Target, a bacterial mannan-binding protein domain-containing protein: MAKFTVDVPAGPIFNQEDAEKKCPIVCAAHLGKWNGQWTTVVPGAMSVCGCEYDTDNTGTTELILDVVAGPIWNQDDAKVKCPIVCASYGGEWTGEWHTPEETWGKMSVCQCKFKF

Starting minibinder, 80 residues: SRLEREIRRLLRENPEARRLGLRMLRLLREGRMSRHLYAEAIQESSRIAMKIIMAGDWRMLEKFAKIMAKLRDMYEAAHQ

The two are predicted to dock like this:
Amino acid sequence: MAKFTVDVPAGPIFNQEDAEKKCPIVCAAHLGKWNGQWTTVVPGAMSVCGCEYDTDNTGTTELILDVVAGPIWNQDDAKVKCPIVCASYGGEWTGEWHTPEETWGKMSVCQCKFKF
Amino acid sequence: SRLEREIRRLLRENPEARRLGLRMLRLLREGRMSRHLYAEAIQESSRIAMKIIMAGDWRMLEKFAKIMAKLRDMYEAAHQ
């Protein structure tokens, strides 16, 4: 049985008590389960929750998710960063990325493919 | 069903979320939710959740999360 965890944007989270309220909700909305980990990526504006997914490790089904990365400035930058980001979560980069408007210059996302 | 009425009520303001919830429920009740279809549902739920989070709409996020948690539990029970 295999599991993987991805960091999911949650909006601001101010402390551990706040995370314990917010992250279970954030992860459930993504059909995942909070793994107990959270980190602030943009102080006062954006934190991430670690959302866990349980796979049967068959490798025959694909799941494509947007995964949090540090700032990415252009396509050449993405080609360097996104393969590394996706691999660290156990996935492969699809070639797609973007920067959410709220996190301009602070946080981008890489689209990663995971096998089920 | 009670869950179907809950989905329609709680996700009234977000037609995209409501459609996903109703589709997932139908597939789960009919025993037609394959691993492939569930992976597609995770992708769509993540895209919808991201929109709600970025809009700062915590009330809608809580409603959506409640429904998604129940559907996830149904899937896991059927695929132990």
């Amino acid at each position: 049985m295999a599991k993987f965890t991805v960091d999911v944007p949650a909006g601001p989270i101010f402390n551990q008590e706040d995370a314990e309220k917010k992250c279970p909700i954030v992860c459930a909305a993504h059909l995942g389960k909070w793994n107990g980990q959270w980190t602030t990526v943009v102080p006062g504006a954006m934190s991430v929750c670690g959302c866990e997914y349980d796979t049967d490790n068959t490798g025959t089904t694909e799941l494509i998710l947007d995964v949090v990365a540090g700032p990415i400035w252009n396509q050449d930058d993405a080609k360097v960063k996104c393969p590394i980001v996706c691999a660290s979560y156990g996935g492969e980069w699809t070639g797609e990325w973007h920067t959410p408007e709220e996190t301009w210059g602070k946080m981008s996302v890489c689209q990663c493919k995971f096998k089920f | 069903s009670r869950l179907e009425r809950e989905i329609r009520r709680l996700l009234r303001e977000n037609p995209e979320a409501r459609r996903l919830g109703l589709r997932m429920l139908r597939l789960l009740r009919e025993g037609r939710m394959s691993r492939h279809l569930y992976a597609e549902a995770i992708q769509e739920s993540s895209r919808i959740a991201m929109k709600i989070i970025m809009a700062g709409d915590w009330r809608m996020l809580e409603k959506f999360a409640k429904i998604m948690a129940k559907l996830r539990d149904m899937y896991e029970a059927a695929h132990q």

The site centered on a target helix bearing I25, A28, A29 and H30, and on the loop after it, which carried L31. Strands supplied P9 and A10 on one side and Y53, L63 and I64 on the other. The binder covered this largely nonpolar surface mainly with its third and fourth helices. All structures and effects on binding described here were computed, and none was tested by experiment.

The first variant was M68I/A69G, in the binder's fourth helix, where M68 lay against target A29 and L31 and A69 grazed target A28. As predicted binding went, the pair was a loss, and the variant had no reliable placement on the target. Branched isoleucine and flexible glycine both favor a helix less than the residues they replaced, so either may have unsettled it.

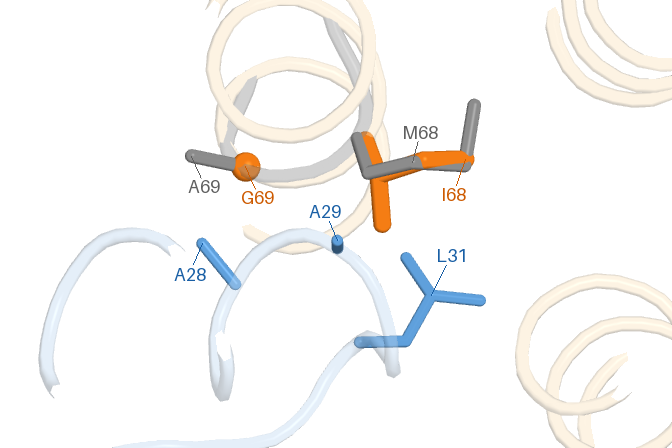
M68I/A69G overlaid on the parent's pose near target A28, A29 and L31, with old side chains gray, new ones orange and target residues blue. These views use one predicted model apiece and draw its polar contacts as dashes; the text counts only contacts that most of the models share.

M24L/A41M changed two binder residues near target L31: M24, in the second helix, rested on it, and A41, in the third, only brushed it. The edits probably impaired binding, according to the model. No dependable pose emerged, leaving crowding by the larger residue at 41 as only one possibility.

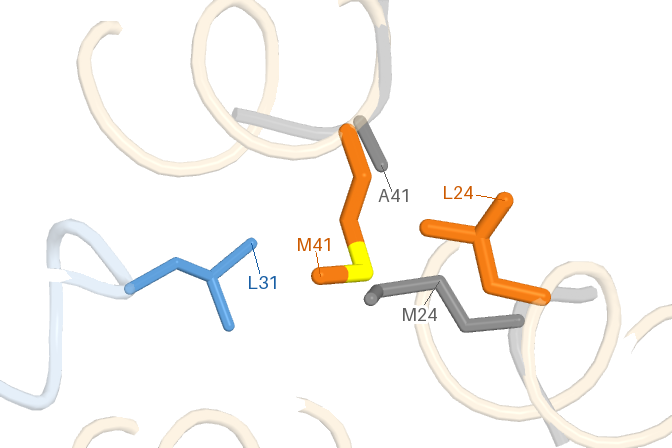
M24L/A41M overlaid on the parent's pose beside target L31.

F64V replaced a fourth-helix ring that covered target A29. Its predicted effect was a probable impairment, again without a well-defined complex. Valine may have been too short to cover the alanine or to support the neighboring binder helices.

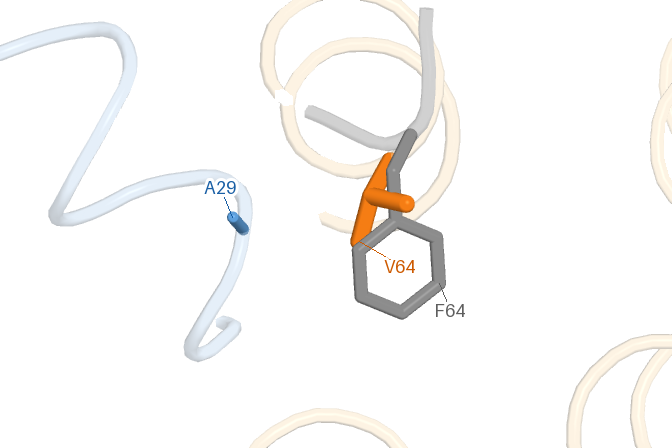
F64V overlaid on the parent's pose beside target A29.

I42Y/F64L altered the same ring together with binder I42, which nestled among target L31, Y53 and L63. In this model, the pair appeared to leave the binder worse at binding the target. The pose was uncertain. Tyrosine may have overfilled the nonpolar patch, or leucine may have poorly replaced the ring.

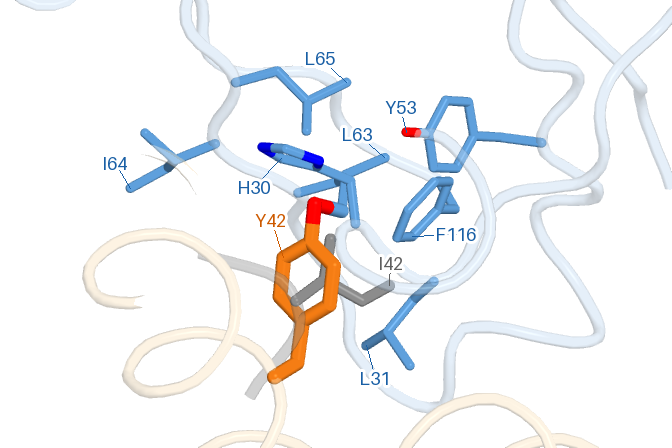
I42Y among target H30, L31, Y53, L63 and F116.

R35K/I42L made conservative edits to binder I42 and to R35, which formed a salt bridge with target D56. In terms of predicted binding, this was a step backward from the parent sequence, with no trustworthy pose. Charge and hydrophobicity were preserved, so side-chain shape may have mattered at one or both positions.

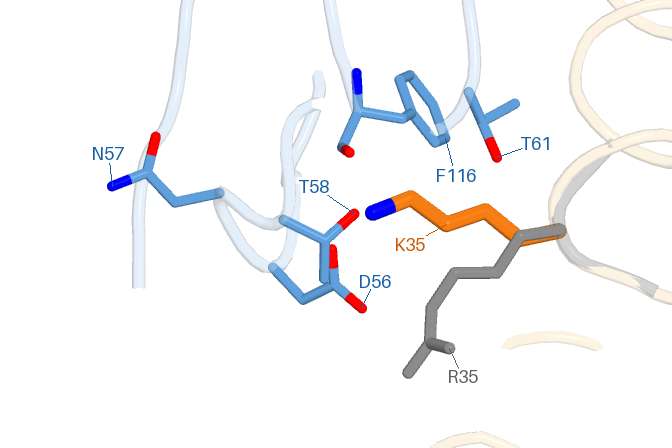
R35K overlaid on the parent's pose near target D56, T58 and F116.

L10E/Q43D introduced two acids. Binder L10, in the first helix, had no lasting target contact, while Q43, in the third, lay on target L63 and I64 and hydrogen-bonded to the I64 backbone. By the computed estimate, the pair was a large gain for binding, and it became the parent sequence. E10 stayed clear of the target, D43 kept only its contact with I64, and binder A39 now met target F116. These contacts offered little explanation for so large a gain.

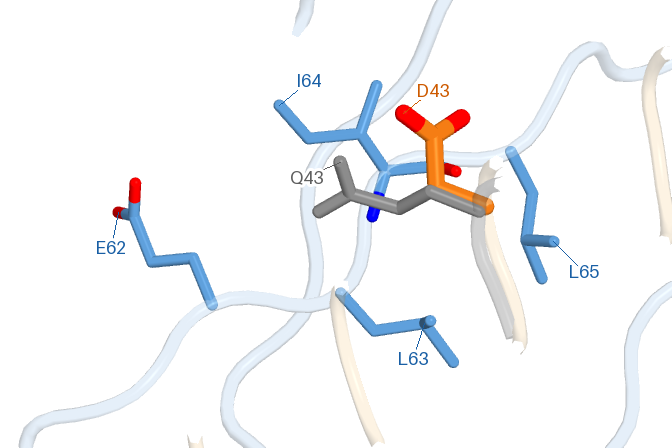
Q43D beside target E62, L63, I64 and L65.

D43Q reverted the binder aspartate that lay against target I64. It probably improved binding in the model and was carried forward. Glutamine recovered the L63 contact and the I64 backbone bond, although binder R35 lost its salt bridge to target D56. The longer amide can donate a hydrogen bond, which a charged aspartate cannot. Only L10E now separated the parent sequence from the start, so the earlier gain belonged to that edit, perhaps through an effect on the binder's own fold.

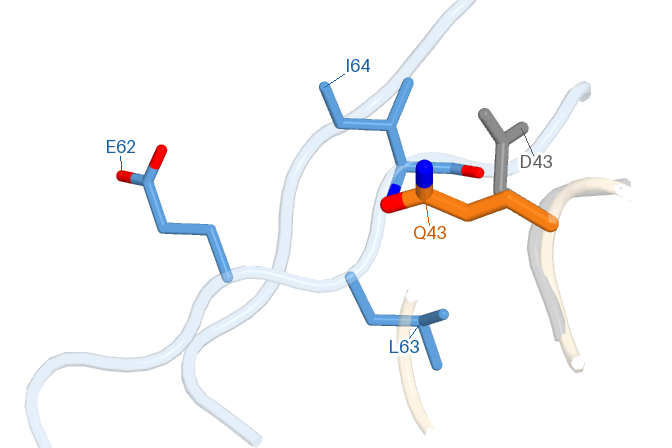
D43Q beside target E62, L63 and I64.

A49Y enlarged a third-helix alanine that sat against target A29 and H30. The forecast for binding was a probable impairment. Tyrosine reached target V26 and hydrogen-bonded to the P9 backbone, but binder S45, S46 and M50 lost their packing on target L31, H30 and P9, respectively. The ring seemed to win its contacts by displacing its neighbors.

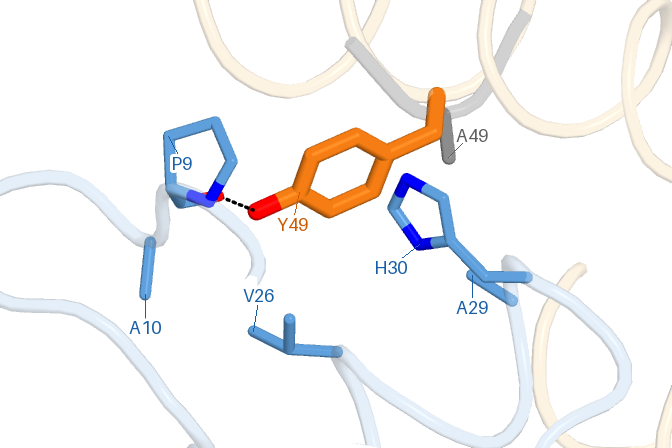
A49Y among target P9, A10, V26, A29 and H30.

A39Y/F64L changed binder A39, which touched target F116, and F64, over target A29. In this model, the binder appeared far worse at binding the target. L64 still met A29, and Y39 touched target T61 and F116 and bonded to the D54 backbone. Binder R35 regained its salt bridge, but both R35 and Y38 lost hold of F116. Tyrosine may have crowded that corner, although the leucine could also have contributed.

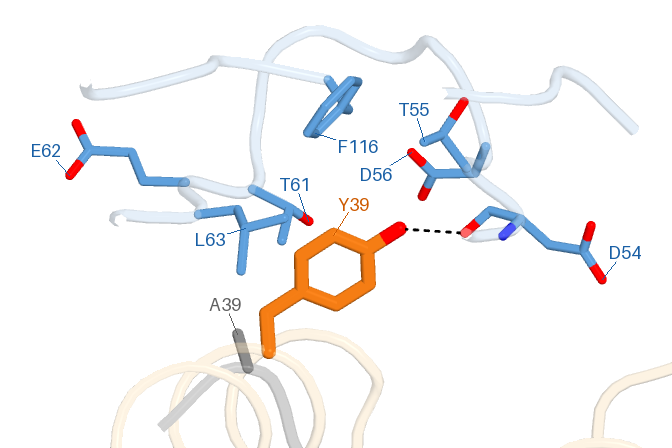
A39Y near target D54, T61, L63 and F116.

A49V made a smaller addition to the binder alanine facing target A29 and H30. For predicted binding, it was neither a gain nor a loss, and the parent sequence stood. Valine kept both contacts, while binder S45 and S46 lost hydrogen bonds to the target's A29 backbone and H30. A little extra bulk seemed tolerable but unrewarded.

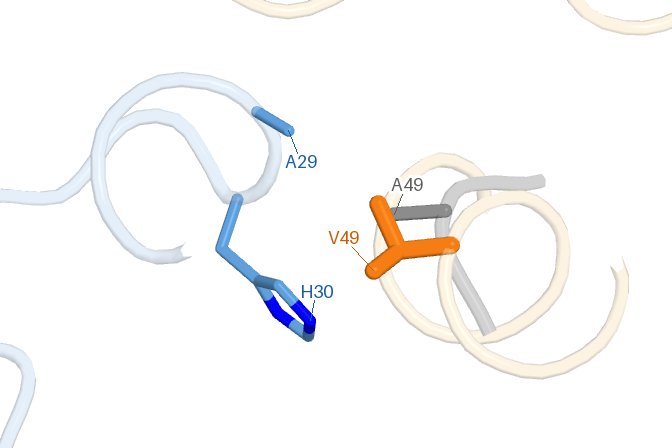
A49V against target A29 and H30.

I53T/A65G shrank two binder residues: I53, at the far end of the third helix on target P9 and A10, and A65, in the fourth helix on target I25, A28 and A29. Judged from the prediction, this was a gain for binding, and both edits entered the parent sequence. T53 kept its partners and G65 only skimmed the target helix. Binder W58 and L61 lost packing on target V26 and I25, respectively, and binder R72 no longer held its charge close to target K33. Reduced crowding or repulsion might have helped, but neither edit could be credited alone.

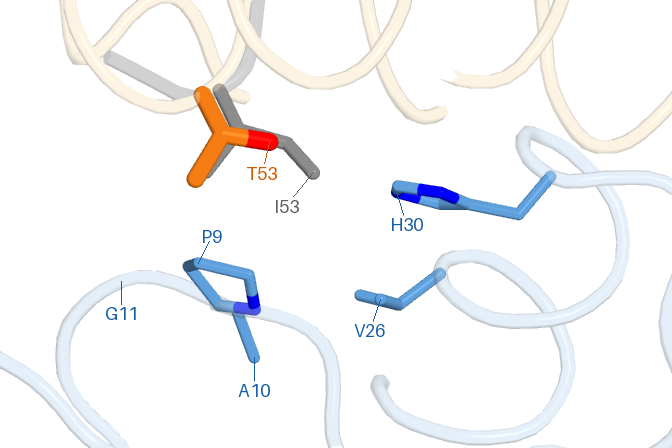
I53T near target P9, A10, G11, V26 and H30.

I42K/E62L exchanged binder I42, now amid target L31, Y53, L63 and F116, and binder E62, which rested on target I25. The pair probably impaired modeled binding. L62 kept I25, but K42 retained only L31 and Y53, and binder R35 lost its backbone bonds to target D54 and F116. A charge in the nonpolar patch was the likelier cause.

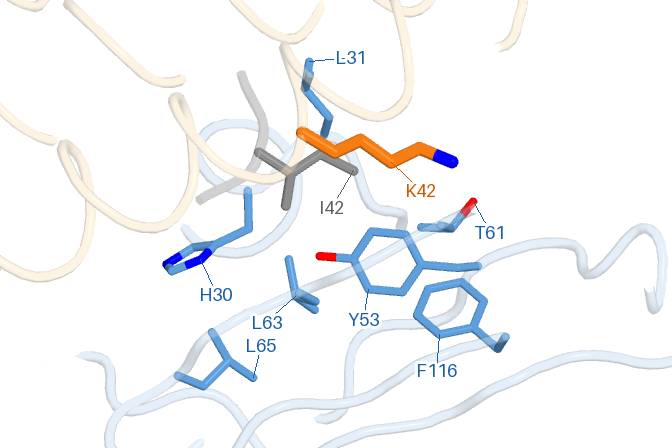
I42K among target L31, Y53, L63 and F116.

A39K/L61K put lysines at binder A39, against target F116, and L61, which lightly touched target I25, V26 and A29. The computed result was a probable impairment, and a large one. K39 moved to target T58 and T60, while K61 met target V26 and bonded to the P9 backbone. Binder R35 left target D54 and F116 for the D56 loop. Disruption around F116, or a charge against the nonpolar target helix, could have been responsible.

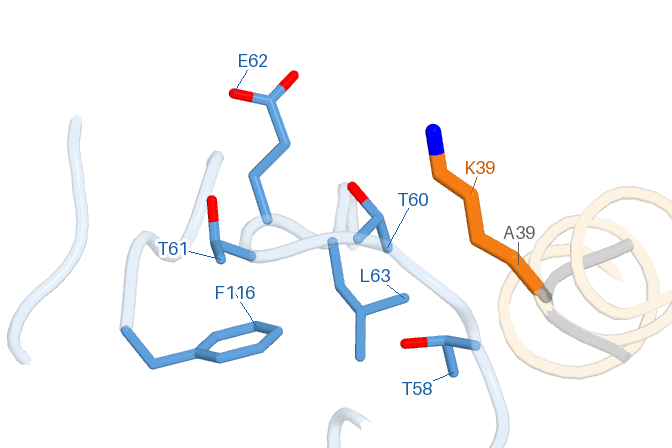
A39K near target T58, T60, T61 and F116.

A49H/E76Y changed binder A49, on target A29 and H30, and E76, a fourth-helix residue that paired with target K33 but also lay near the like-charged D54. In this model, the variant appeared much worse at binding. H49 lost A29 and reached target V8, P9 and V26, bonding to the P9 backbone, while binder M54 left P9. Y76 only grazed D54. The histidine recalled tyrosine at 49, suggesting another ill-fitting ring, though the salt bridge had gone too.

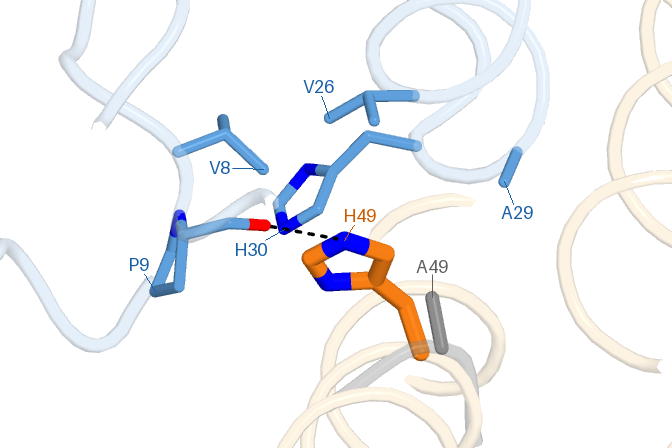
A49H among target V8, P9, V26, A29 and H30.

S45Y/W58Y replaced binder S45, which bonded to the target A29 backbone and touched L31, and W58, which lay across target K22 and I25. In terms of expected binding, it was a long step backward, and no convincing pose was found. Tyrosine may have been too large for the serine's place or too small to substitute for tryptophan.

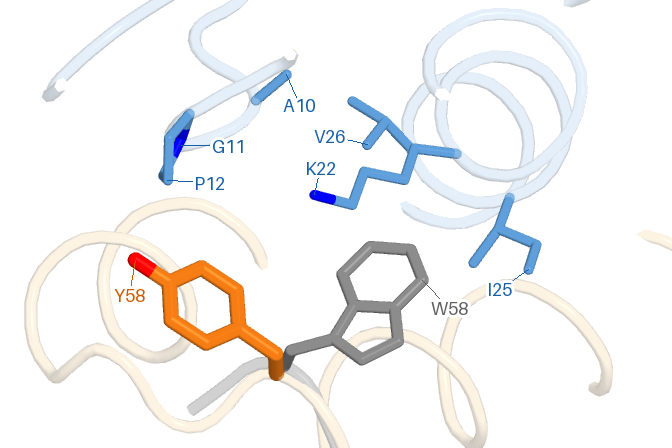
W58Y overlaid on the parent's pose near target K22, I25 and V26.

S45P/M68I altered that serine and binder M68, both in contact with target A29 and L31. The prediction made this a heavy loss for binding, with the complex poorly defined. Proline removes the hydroxyl and disrupts a helix's backbone hydrogen bonding, making it a plausible cause, although isoleucine at 68 had also appeared in an earlier losing pair.

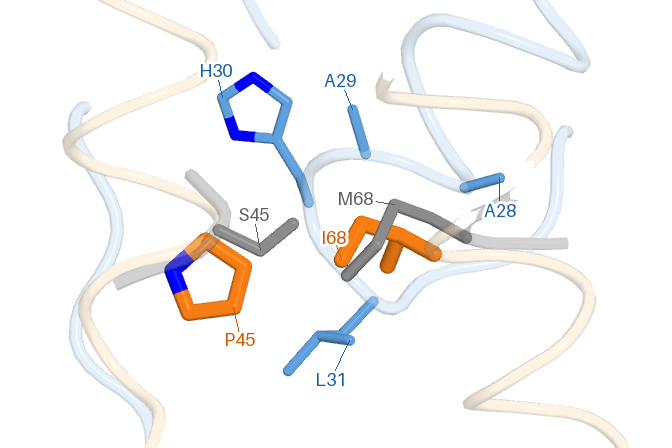
M68I and S45P near target A28, A29, H30 and L31.

M50Q changed a third-helix methionine that leaned on target P9. It probably made no difference to predicted binding and was not retained. Glutamine instead hydrogen-bonded to target H98, apparently an even trade of nonpolar contact for polar.

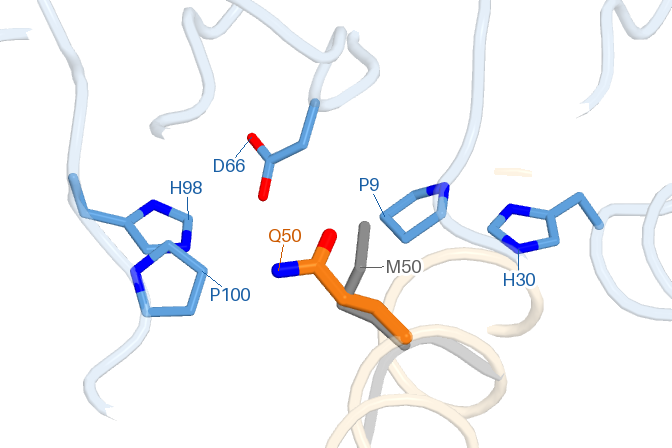
M50Q near target P9, H30 and H98.

M68A/E76Y removed binder M68 from target A29 and L31, and E76 from its pairing with target K33. The modeled effect was a probable wash, and the parent sequence stayed. A68 only brushed target A28, A29 and L31, Y76 grazed target D54 and F116, and binder R72 lost its packing on K33. Unless the edits offset each other, neither the methionine nor the salt bridge was essential. This pointed to histidine as the main liability in A49H/E76Y, and suggested that any cost of M68I came from branching more than from lost packing.

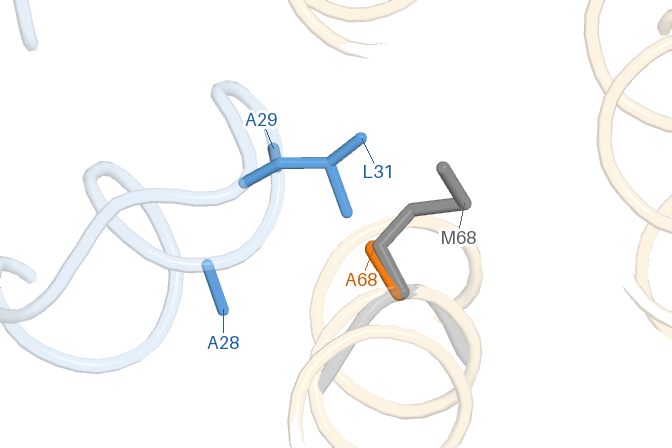
M68A beside target A28, A29 and L31.

The best design overall carried L10E, I53T and A65G, and was predicted to bind far better than the start, with a well-defined interface: SRLEREIRRELRENPEARRLGLRMLRLLREGRMSRHLYAEAIQESSRIAMKITMAGDWRMLEKFGKIMAKLRDMYEAAHQ

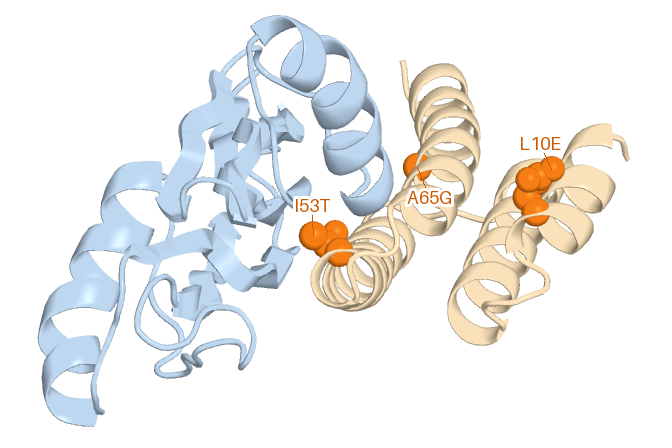
The final complex, with the target pale blue, the binder pale orange and side chains differing from the start shown as orange spheres.

The predictions favored close nonpolar cover of the target helix and L31, bordered by hydrogen bonds to the target backbone. In the binder's third helix, that meant isoleucine at 42 against target L31, Y53, L63 and F116, glutamine at 43 for the I64 backbone, and serines at 45 and 46 for A29 and H30. Small residues suited 39 and 49, and arginine at 35 bonded to the backbone of target D54 and F116. In the fourth helix, W58 covered target K22 and I25, and F64 covered A29. The model also favored threonine at 53 with glycine at 65, as a pair, and glutamate at 10, away from the interface. Binder positions 50, 68 and 76 showed some latitude.

The predictions argued most directly against a ring at binder position 49, valine at 64 and aspartate at 43. On the weaker evidence of paired edits, they also disfavored bulk at 39 or 45, proline at 45, replacement of I42, lysine at 61 and isoleucine at 68. New hydrogen bonds did not rescue variants that displaced the surrounding packing.